Client: The target is a DED domain-containing protein from Bacilli: MANLKRNMIELVTDVKEGELVTKKYLTPPFIPLTVVYTAIDLISEIEKENKASEKDLIDKLIDFVAKDLYKEQFSKDELINGLHAPDAIGVLQAQIMFIAQGQQSDETKKFLEKKN

The starting nanobody, numbered sequentially like the target, is: EVQLVESGGGLVQAGGSLRLSCVASGITLKNKFMAWYRQPPGNERDWVATILRSYTAYADSVKGRFTVSRDNAKNTLYLQMNSLEPEDTATYYCWDFRLNIWGQGTLVTVSS

The predicted pose of the binder on its target:
């Protein structure tokens, strides 16, 4: 196993003189199966919840991505403030698709192609 | 037993439209995290769209042309495909995240 699949997320860290300052993070080089089980449990909870606010459901996705998937390379606040709001839920879903089916996001593919 | 069955595929001219259906039995589709994938001939299976509750997301290649939706009364997931291109030719599958189950697929062929 020379190179395991990794996914990328790009977060805005600042806006200077009308320009975005971003940082790119990769998932850890090894992701144990326990992370997949955590995602399954989380998604099962989201699917069954009838009374939770939309904020509560989004917070659960944010917790998983920041803590369980990216292992606190960034905080929850950095994730919340670093995603462009119209795209945010799709970005979070793409991270879960990665651990479930090995689907690298389009941004990850472009990033990895540049590095080669 | 839980099953997902896709239908609605066929031959269509470029620029045309199709609506695919994924009918579930043995589970209720309401709120579920589900996806559409496609496998072009001789290629790997590629993600097309996801739905979790009311939240949807799309691959860049289909944004603005495809729409995923769910009809809870019919226990059916849909993929509305508009402005079809030859590159959309593939076998289309629906998938359930939690159970990691796939349908058998429905073939879409888009001719020039």
């Amino acid at each position: 196993m020379a190179n395991l699949k990794r996914n990328m997320i790009e977060l805005v860290t600042d806006v200077k003189e009308g320009e975005l300052v971003t940082k790119k993070y990769l998932t850890p080089p090894f992701i144990p199966l326990t992370v997949v089980y955590t995602a399954i449990d989380l998604i099962s909870e989201i699917e069954k919840e009838n009374k939770a606010s939309e904020k509560d459901l989004i917070d659960k996705l944010i917790d998983f991505v920041a803590k369980d998937l990216y292992k606190e390379q960034f905080s929850k606040d950095e994730l919340i403030n670093g995603l462009h709001a119209p795209d945010a839920i799709g970005v979070l879903q793409a991270q879960i698709m990665f651990i479930a089916q090995g689907q690298q996001s389009d941004e990850t593919k472009k990033f990895l192609e540049k590095k080669n | 037993e839980v099953q997902l069955v896709e239908s609605g595929g066929g031959l269509v001219q470029a620029g045309g439209s199709l609506r695919l259906s994924c009918v579930a039995s043995g589970i209720t589709l309401k709120n579920k995290f589900m996806a559409w994938y496609r496998q072009p001939p001789g290629n790997e299976r590629d993600w097309v769209a996801t739905i979790l509750r009311s939240y949807t997301a799309y691959a860049d290649s289909v944004k603005g042309r495809f729409t995923v939706s769910r009809d809870n009364a019919k226990n059916t997931l849909y993929l509305q495909m508009n402005s079809l291109e030859p590159e959309d030719t593939a076998t289309y599958y629906c998938w359930d995240f939690r159970l990691n189950i796939w349908g058998q697929g429905t073939l879409v062929t888009v001719s020039s």

Consultant: Every structure and effect I describe comes from computer prediction, not measurement.

Client: Is the F33W/R53H/S54H/A59E variant predicted to bind more strongly or weakly than the starting nanobody?

Consultant: More weakly. In the binder's CDR2, His53 loses arginine's hydrogen bond to the backbone of target Glu49, and Glu59 puts a negative charge near target Asp106. These may outweigh the new contacts of Trp33 with target Gln93 and His54 with target Glu54. The start remains the working design.

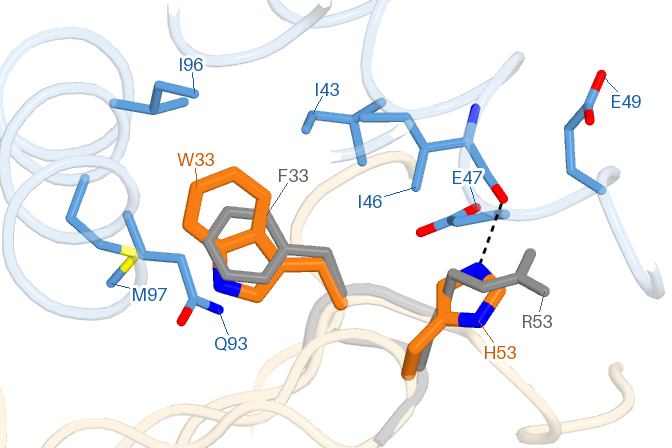
F33W and R53H near target Ile43, Ile46, Glu49 and Met97, with old side chains gray, new ones orange and target residues blue. Each close-up shows one of several predicted models, with close polar atoms joined by dashes; some don't hold up in repeat predictions, and the text doesn't count them.

Client: How does predicted binding shift, if at all, with K32Y/Y55T/W95L?

Consultant: Sharply downward. Uncharged Tyr32 in CDR1 cannot keep lysine's salt bridge to target Glu47, the shorter Thr55 no longer reaches target Glu54, and Leu95 in CDR3 gives up target Met97 and Ala100. I can't apportion the blame.

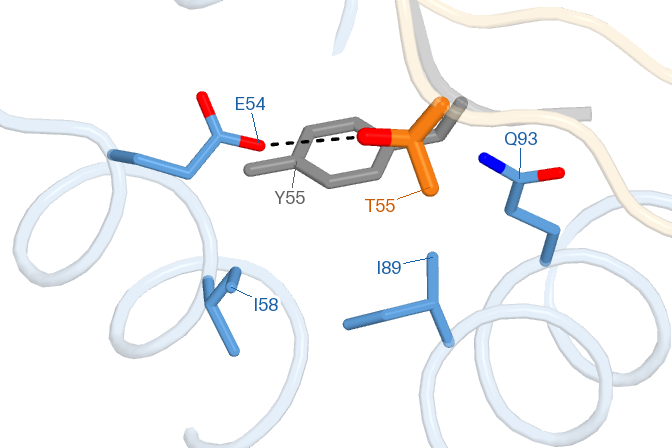
Y55T with target Glu54, Ile58, Ile89 and Gln93.

Client: Is F97L predicted to be better, worse or the same as the working design?

Consultant: About the same, so it isn't kept. This CDR3 leucine holds target Ile43 and Ala100 but loses Ala39, Ile40 and Ile96, suggesting the ring's extra reach adds little.

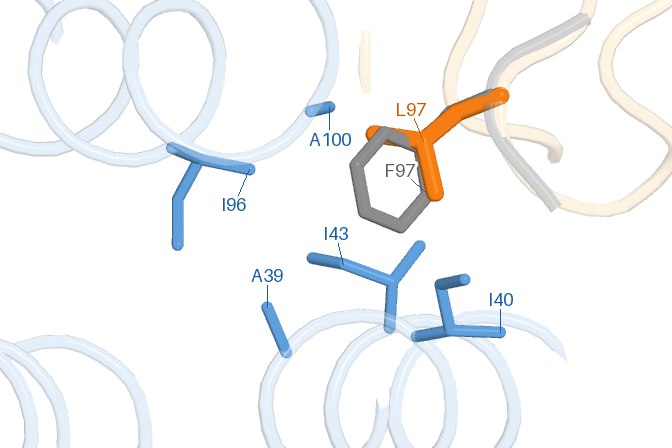
F97L with target Ala39, Ile40, Ile43, Ile96 and Ala100.

Client: Does A57F raise, lower or preserve predicted binding?

Consultant: It roughly preserves it. The CDR2 alanine rests against target Gly90, and phenylalanine adds Ala94. There seems to be room for bulk but little reward, so alanine stays.

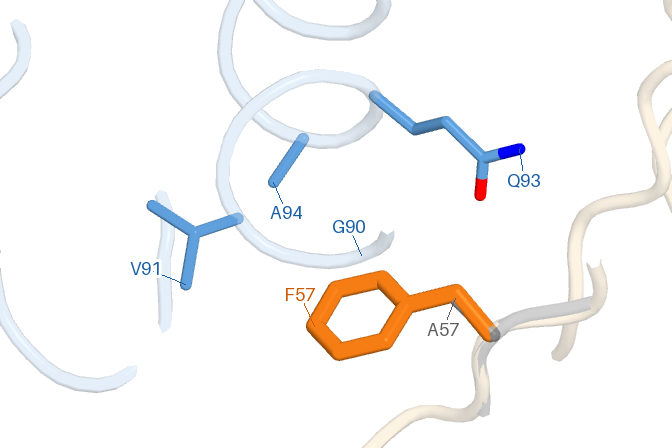
A57F with target Gly90, Gln93 and Ala94.

Client: Assume R98V is introduced. Is binding predicted to drop?

Consultant: No, it's predicted to rise, and this becomes the working design. The CDR3 arginine touches target Ser44 and forms a salt bridge with Glu47. Valine gives up the bridge, keeps Ser44 and adds Ile43. A compact hydrophobic group apparently suits this helix face better, perhaps because binder Lys32 already pairs with target Glu47.

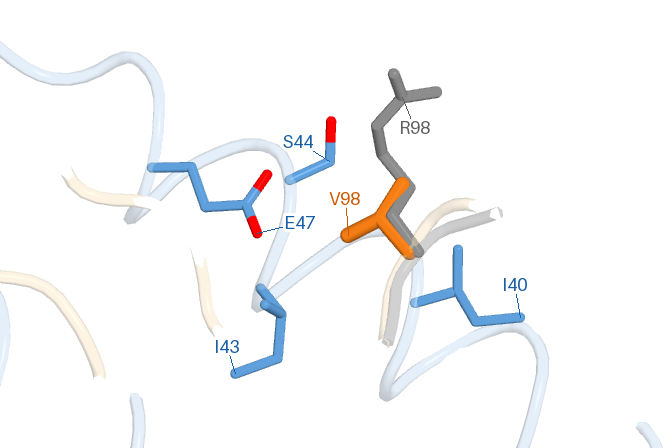
R98V with target Ile43, Ser44 and Glu47.

Client: Suppose K32Y/T50Y/L52K/A57L goes in. What happens to binding?

Consultant: It likely weakens greatly, and the binder cannot be placed reliably. Removing the charged partner of target Glu47, or putting lysine where Leu52 meets hydrophobic target Ile46, could be responsible, but there are no trustworthy contacts to check.

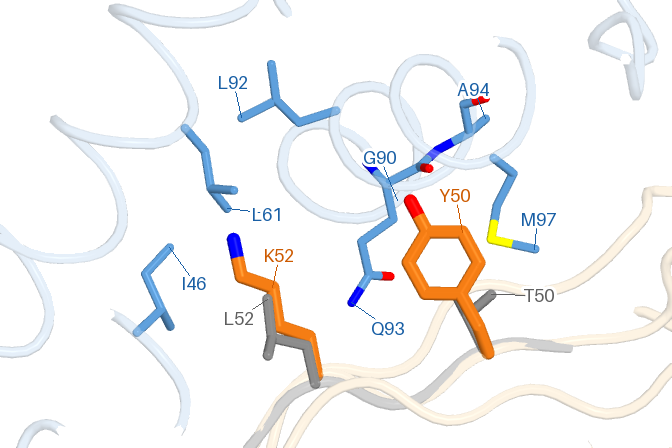
L52K and T50Y, laid onto the earlier design's pose, near target Ile46, Gln93 and Met97.

Client: Is the I51F variant a stronger or weaker binder in the predictions?

Consultant: Weaker. Ile51 in CDR2 only grazes target Gln93, and phenylalanine finds no stable partner. Meanwhile binder Leu52 loses target Ile46, and binder Tyr55 loses its backbone hydrogen bond to target Gln93. The ring may be disturbing the loop's shape.

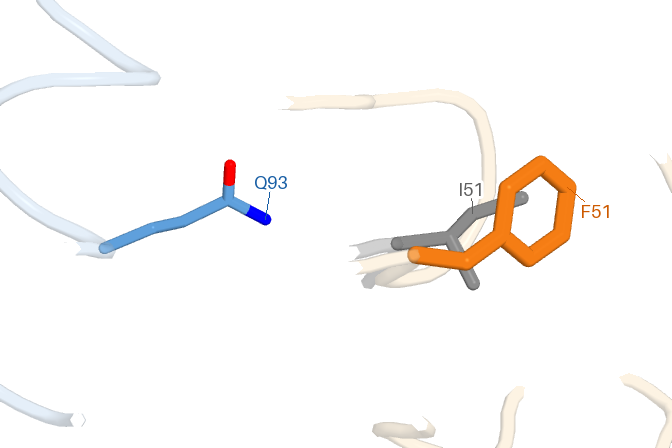
I51F with target Gln93.

Client: Which way does N31D/Y55K/A59M shift predicted binding?

Consultant: Downward. Lys55 forms a salt bridge with target Glu54, but loses Ile58 and the backbone bond to Gln93. Asp31 in CDR1 drops asparagine's hydrogen bond to the backbone of target Glu47, possibly through charge repulsion. Met59 makes no lasting contact.

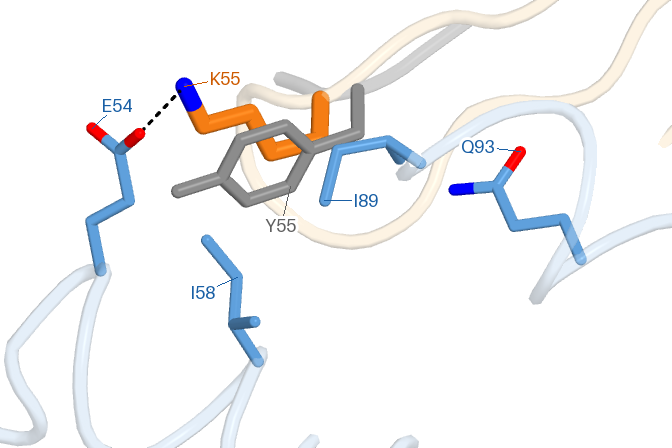
Y55K with target Glu54, Ile58, Ile89 and Gln93.

Client: Is F33I/T50I/I51T/Y55I expected to bind better, worse or the same?

Consultant: Much worse. Ile33 keeps target Ile43 but falls short of Ile96 and Met97, which phenylalanine covers. Ile50 and Ile55 lose their positions' hydrogen bonds to target Gln93, and Ile55 also loses the one to Glu54. Thr51 stays peripheral. Both packing and polar anchoring seem to suffer.

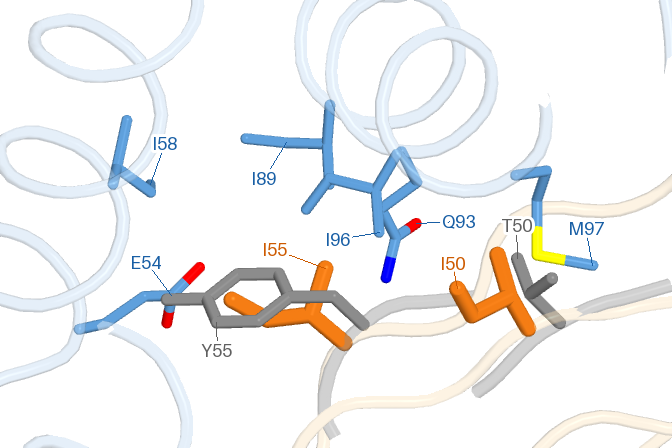
Y55I and T50I near target Glu54, Ile89, Gln93 and Met97.

Client: Does T50Y/Y55L/W95L/F97L raise, lower or preserve expected binding?

Consultant: It raises it, and all four edits enter the working design. Tyr50 trades threonine's hydrogen bond for ring contact with target Gln93 and still meets Met97. Leu55 loses the hydrogen bond to target Glu54 but keeps the backbone bond to Gln93. Leu95 touches only target Gln101, while Leu97 shifts onto Met97, Ala100 and Gln101. Binder framework residues Tyr37 and Asp46 gain hydrogen bonds to target Gln103.

F97L alone changes little, and T50Y and W95L each appear in earlier losing variants, so the benefit may depend on the combination.

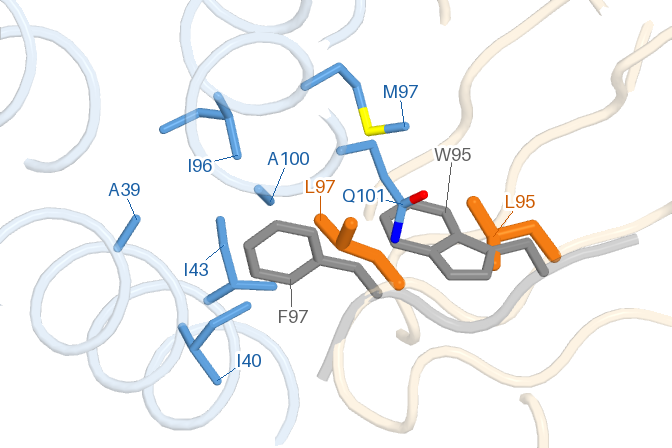
F97L and W95L near target Ile43, Met97, Ala100 and Gln101.

Client: With A35E/L52F/S54V/T56I, is binding predicted to drop?

Consultant: Yes, steeply. Glu35 gains a hydrogen bond to target Gln101, and Phe52 extends from target Ile46 to Ile43 and Leu57. But Val54 cannot keep serine's hydrogen bond to target Glu54, and binder Phe33 loses target Gln93, Ile96 and Met97, perhaps crowded by the new ring. Ile56 contributes little contact.

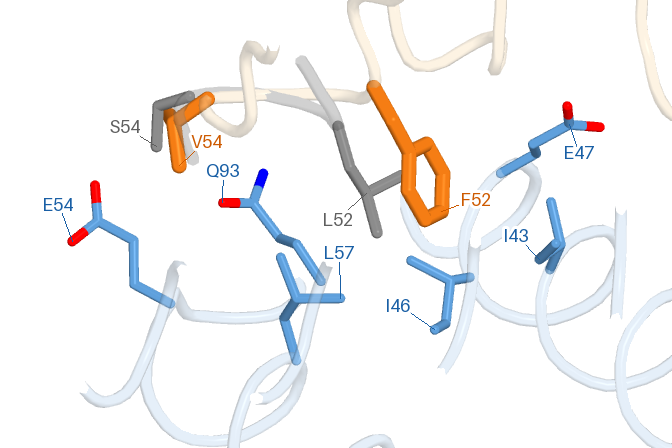
L52F and S54V near target Ile43, Ile46, Glu54 and Leu57.

Client: What would R53K/L97Y/N100R do to binding?

Consultant: It would probably weaken it a great deal. Lys53 keeps arginine's bonds to the target backbone but loses target Leu57. Arg100 in CDR3 swaps a hydrogen bond with target Gln101 for one to the Ala100 backbone. Tyr97 reaches more of the target, including Ile96, which binder Phe33 now loses, so the rings may compete.

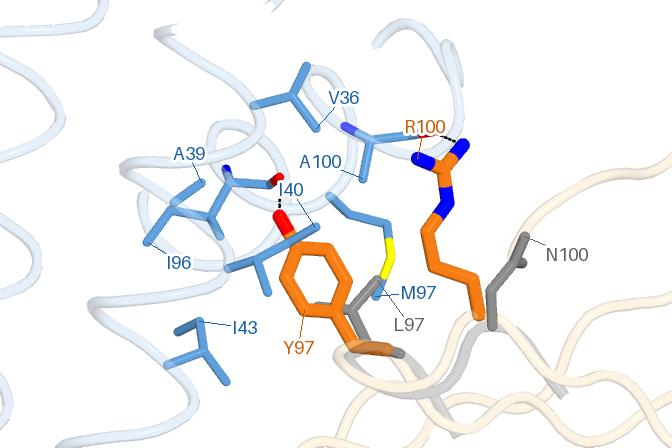
L97Y and N100R near target Ile40, Ile43, Ile96 and Ala100.

Client: Is F33L/Y50W/L52R modelled as stronger or weaker than the working design?

Consultant: Far weaker, with no dependable binding arrangement. The edits shrink the ring covering target Ile96 and Met97, enlarge the one against Gln93, and put a charge where leucine meets Ile46. Any of these could disrupt the fit.

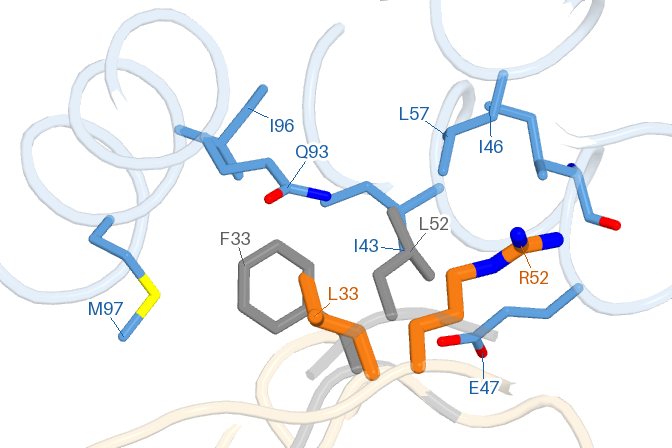
F33L and L52R near target Ile43, Ile46, Ile96 and Met97.

Client: Does predicted binding move with N31R/Y50N/T56Q/L95A?

Consultant: It moves far downward. Asn50 hydrogen-bonds to target Gln93 but leaves Met97, and Ala95 is too short to hold target Gln101. Binder Tyr37 also loses target Gln103. Arg31 and Gln56 keep much the same contacts as before, so lost packing is the likelier cause.

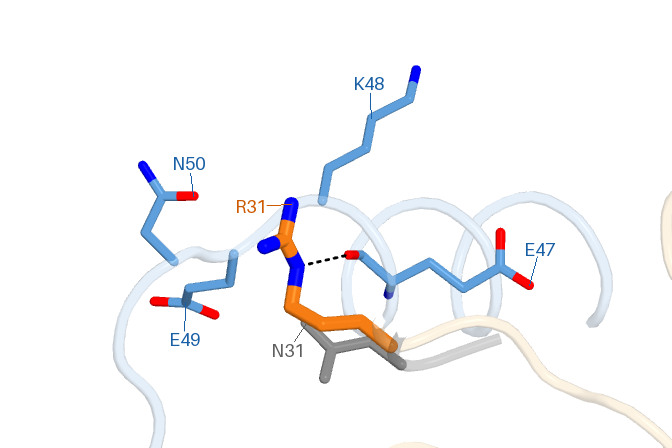
N31R with target Glu47, Lys48, Glu49 and Asn50.

Client: Is the forecast for L52V/L55V/A57L/N100K better, worse or the same?

Consultant: Much worse. Val52 only brushes target Ile46, and Val55 loses target Glu54 and the backbone bond to Gln93. Leu57 adds target Ala94, and Lys100 adds a bond to the target's Ala100 backbone, yet binder Phe33 and Tyr37 both lose target Met97. The shorter valines may loosen CDR2's hold.

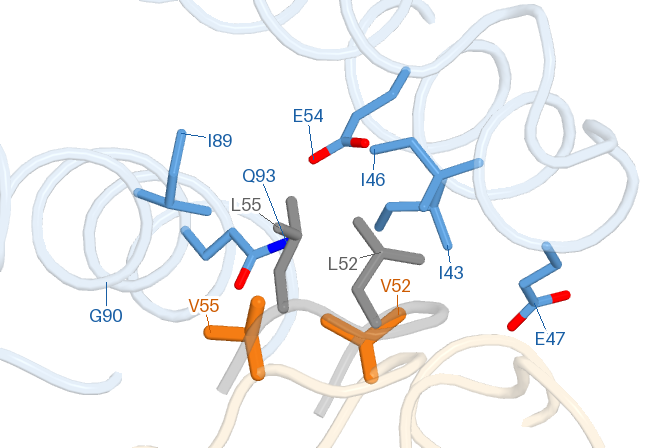
L55V and L52V near target Ile46, Glu54, Ile89 and Gln93.

Client: Does F33L alone raise, lower or preserve modelled binding?

Consultant: It lowers it greatly. Leucine keeps target Ile43 and the backbone bond to Glu47, but loses Gln93, Ile96 and Met97. The binder's framework also sheds hydrogen bonds to target Gln103 and Asp106. This single edit suggests that phenylalanine's reach across two target helices helps seat the whole binder.

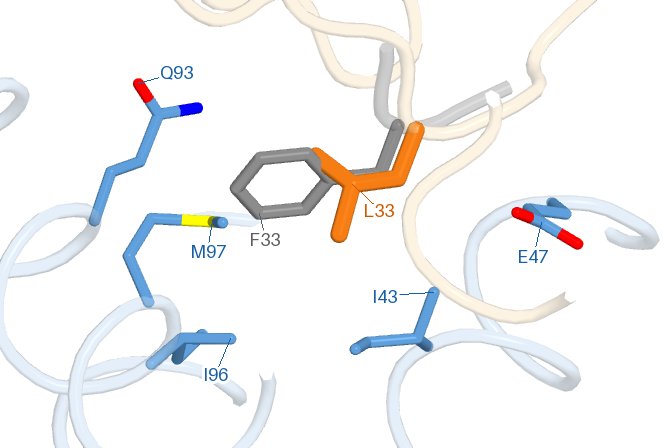
F33L with target Ile43, Glu47, Gln93, Ile96 and Met97.

Client: Assume L55R/A57S/Y58E is introduced. Is binding predicted to drop?

Consultant: No, it's predicted to rise, and all three edits are kept. Arg55 forms a salt bridge with target Glu54 while retaining Ile89 and the backbone bond to Gln93, a bond the earlier Lys55 variant lacks. Ser57 trades contact with target Gly90 for a hydrogen bond to Gln93. Glu58, like the tyrosine it replaces, has no consistent target partner. The new polar pairings plausibly explain the gain, though neither is tested alone.

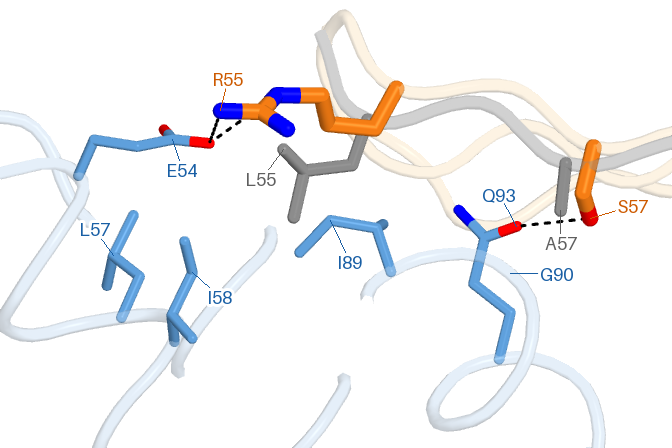
L55R and A57S near target Glu54, Ile89, Gly90 and Gln93.

Client: Which design comes out best overall?

Consultant: That last variant, which carries T50Y/Y55R/A57S/Y58E/W95L/F97L/R98V. It is predicted to bind far better than the start, with a confidently modelled interface.

Its sequence is: EVQLVESGGGLVQAGGSLRLSCVASGITLKNKFMAWYRQPPGNERDWVAYILRSRTSEADSVKGRFTVSRDNAKNTLYLQMNSLEPEDTATYYCLDLVLNIWGQGTLVTVSS

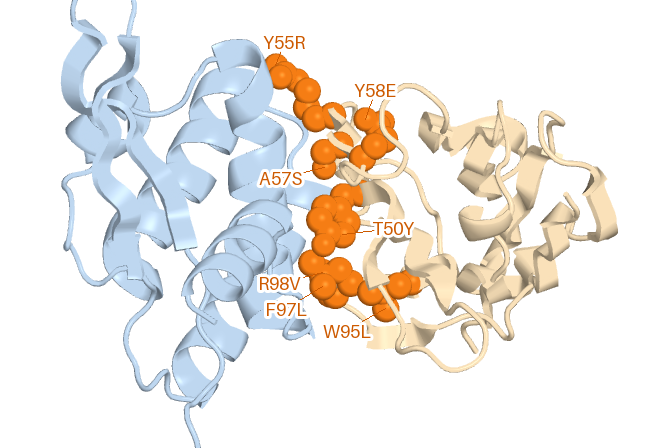
The final complex, with the target pale blue, the binder pale orange and side chains that differ from the start as orange spheres.

Client: What does this target want from a binder?

Consultant: The predictions favor hydrophobic cover for the target's Ile43, Ile46, Ile96, Met97 and Ala100. The best-supported piece is binder Phe33, joined by Tyr50, Leu52 and compact CDR3 side chains at 97 and 98.

Around that patch they favor matched polar partners: binder Lys32 for target Glu47, Arg55 for target Glu54, Arg53 for the backbone of target Ile46 and Glu49, and Ser57 and the backbone at 55 for target Gln93. Farther along, binder Leu95 and Asn100 meet target Gln101, while framework Tyr37, Asp46 and Trp47 hold target Gln103.

They argue against shrinking binder position 33 or putting a ring at 51. Less certainly, since these edits come in groups, they disfavor a positive charge at 52, removing the charge at 32, and short branched side chains at 55. Extra contacts alone are no guarantee, especially when Phe33 loses its own.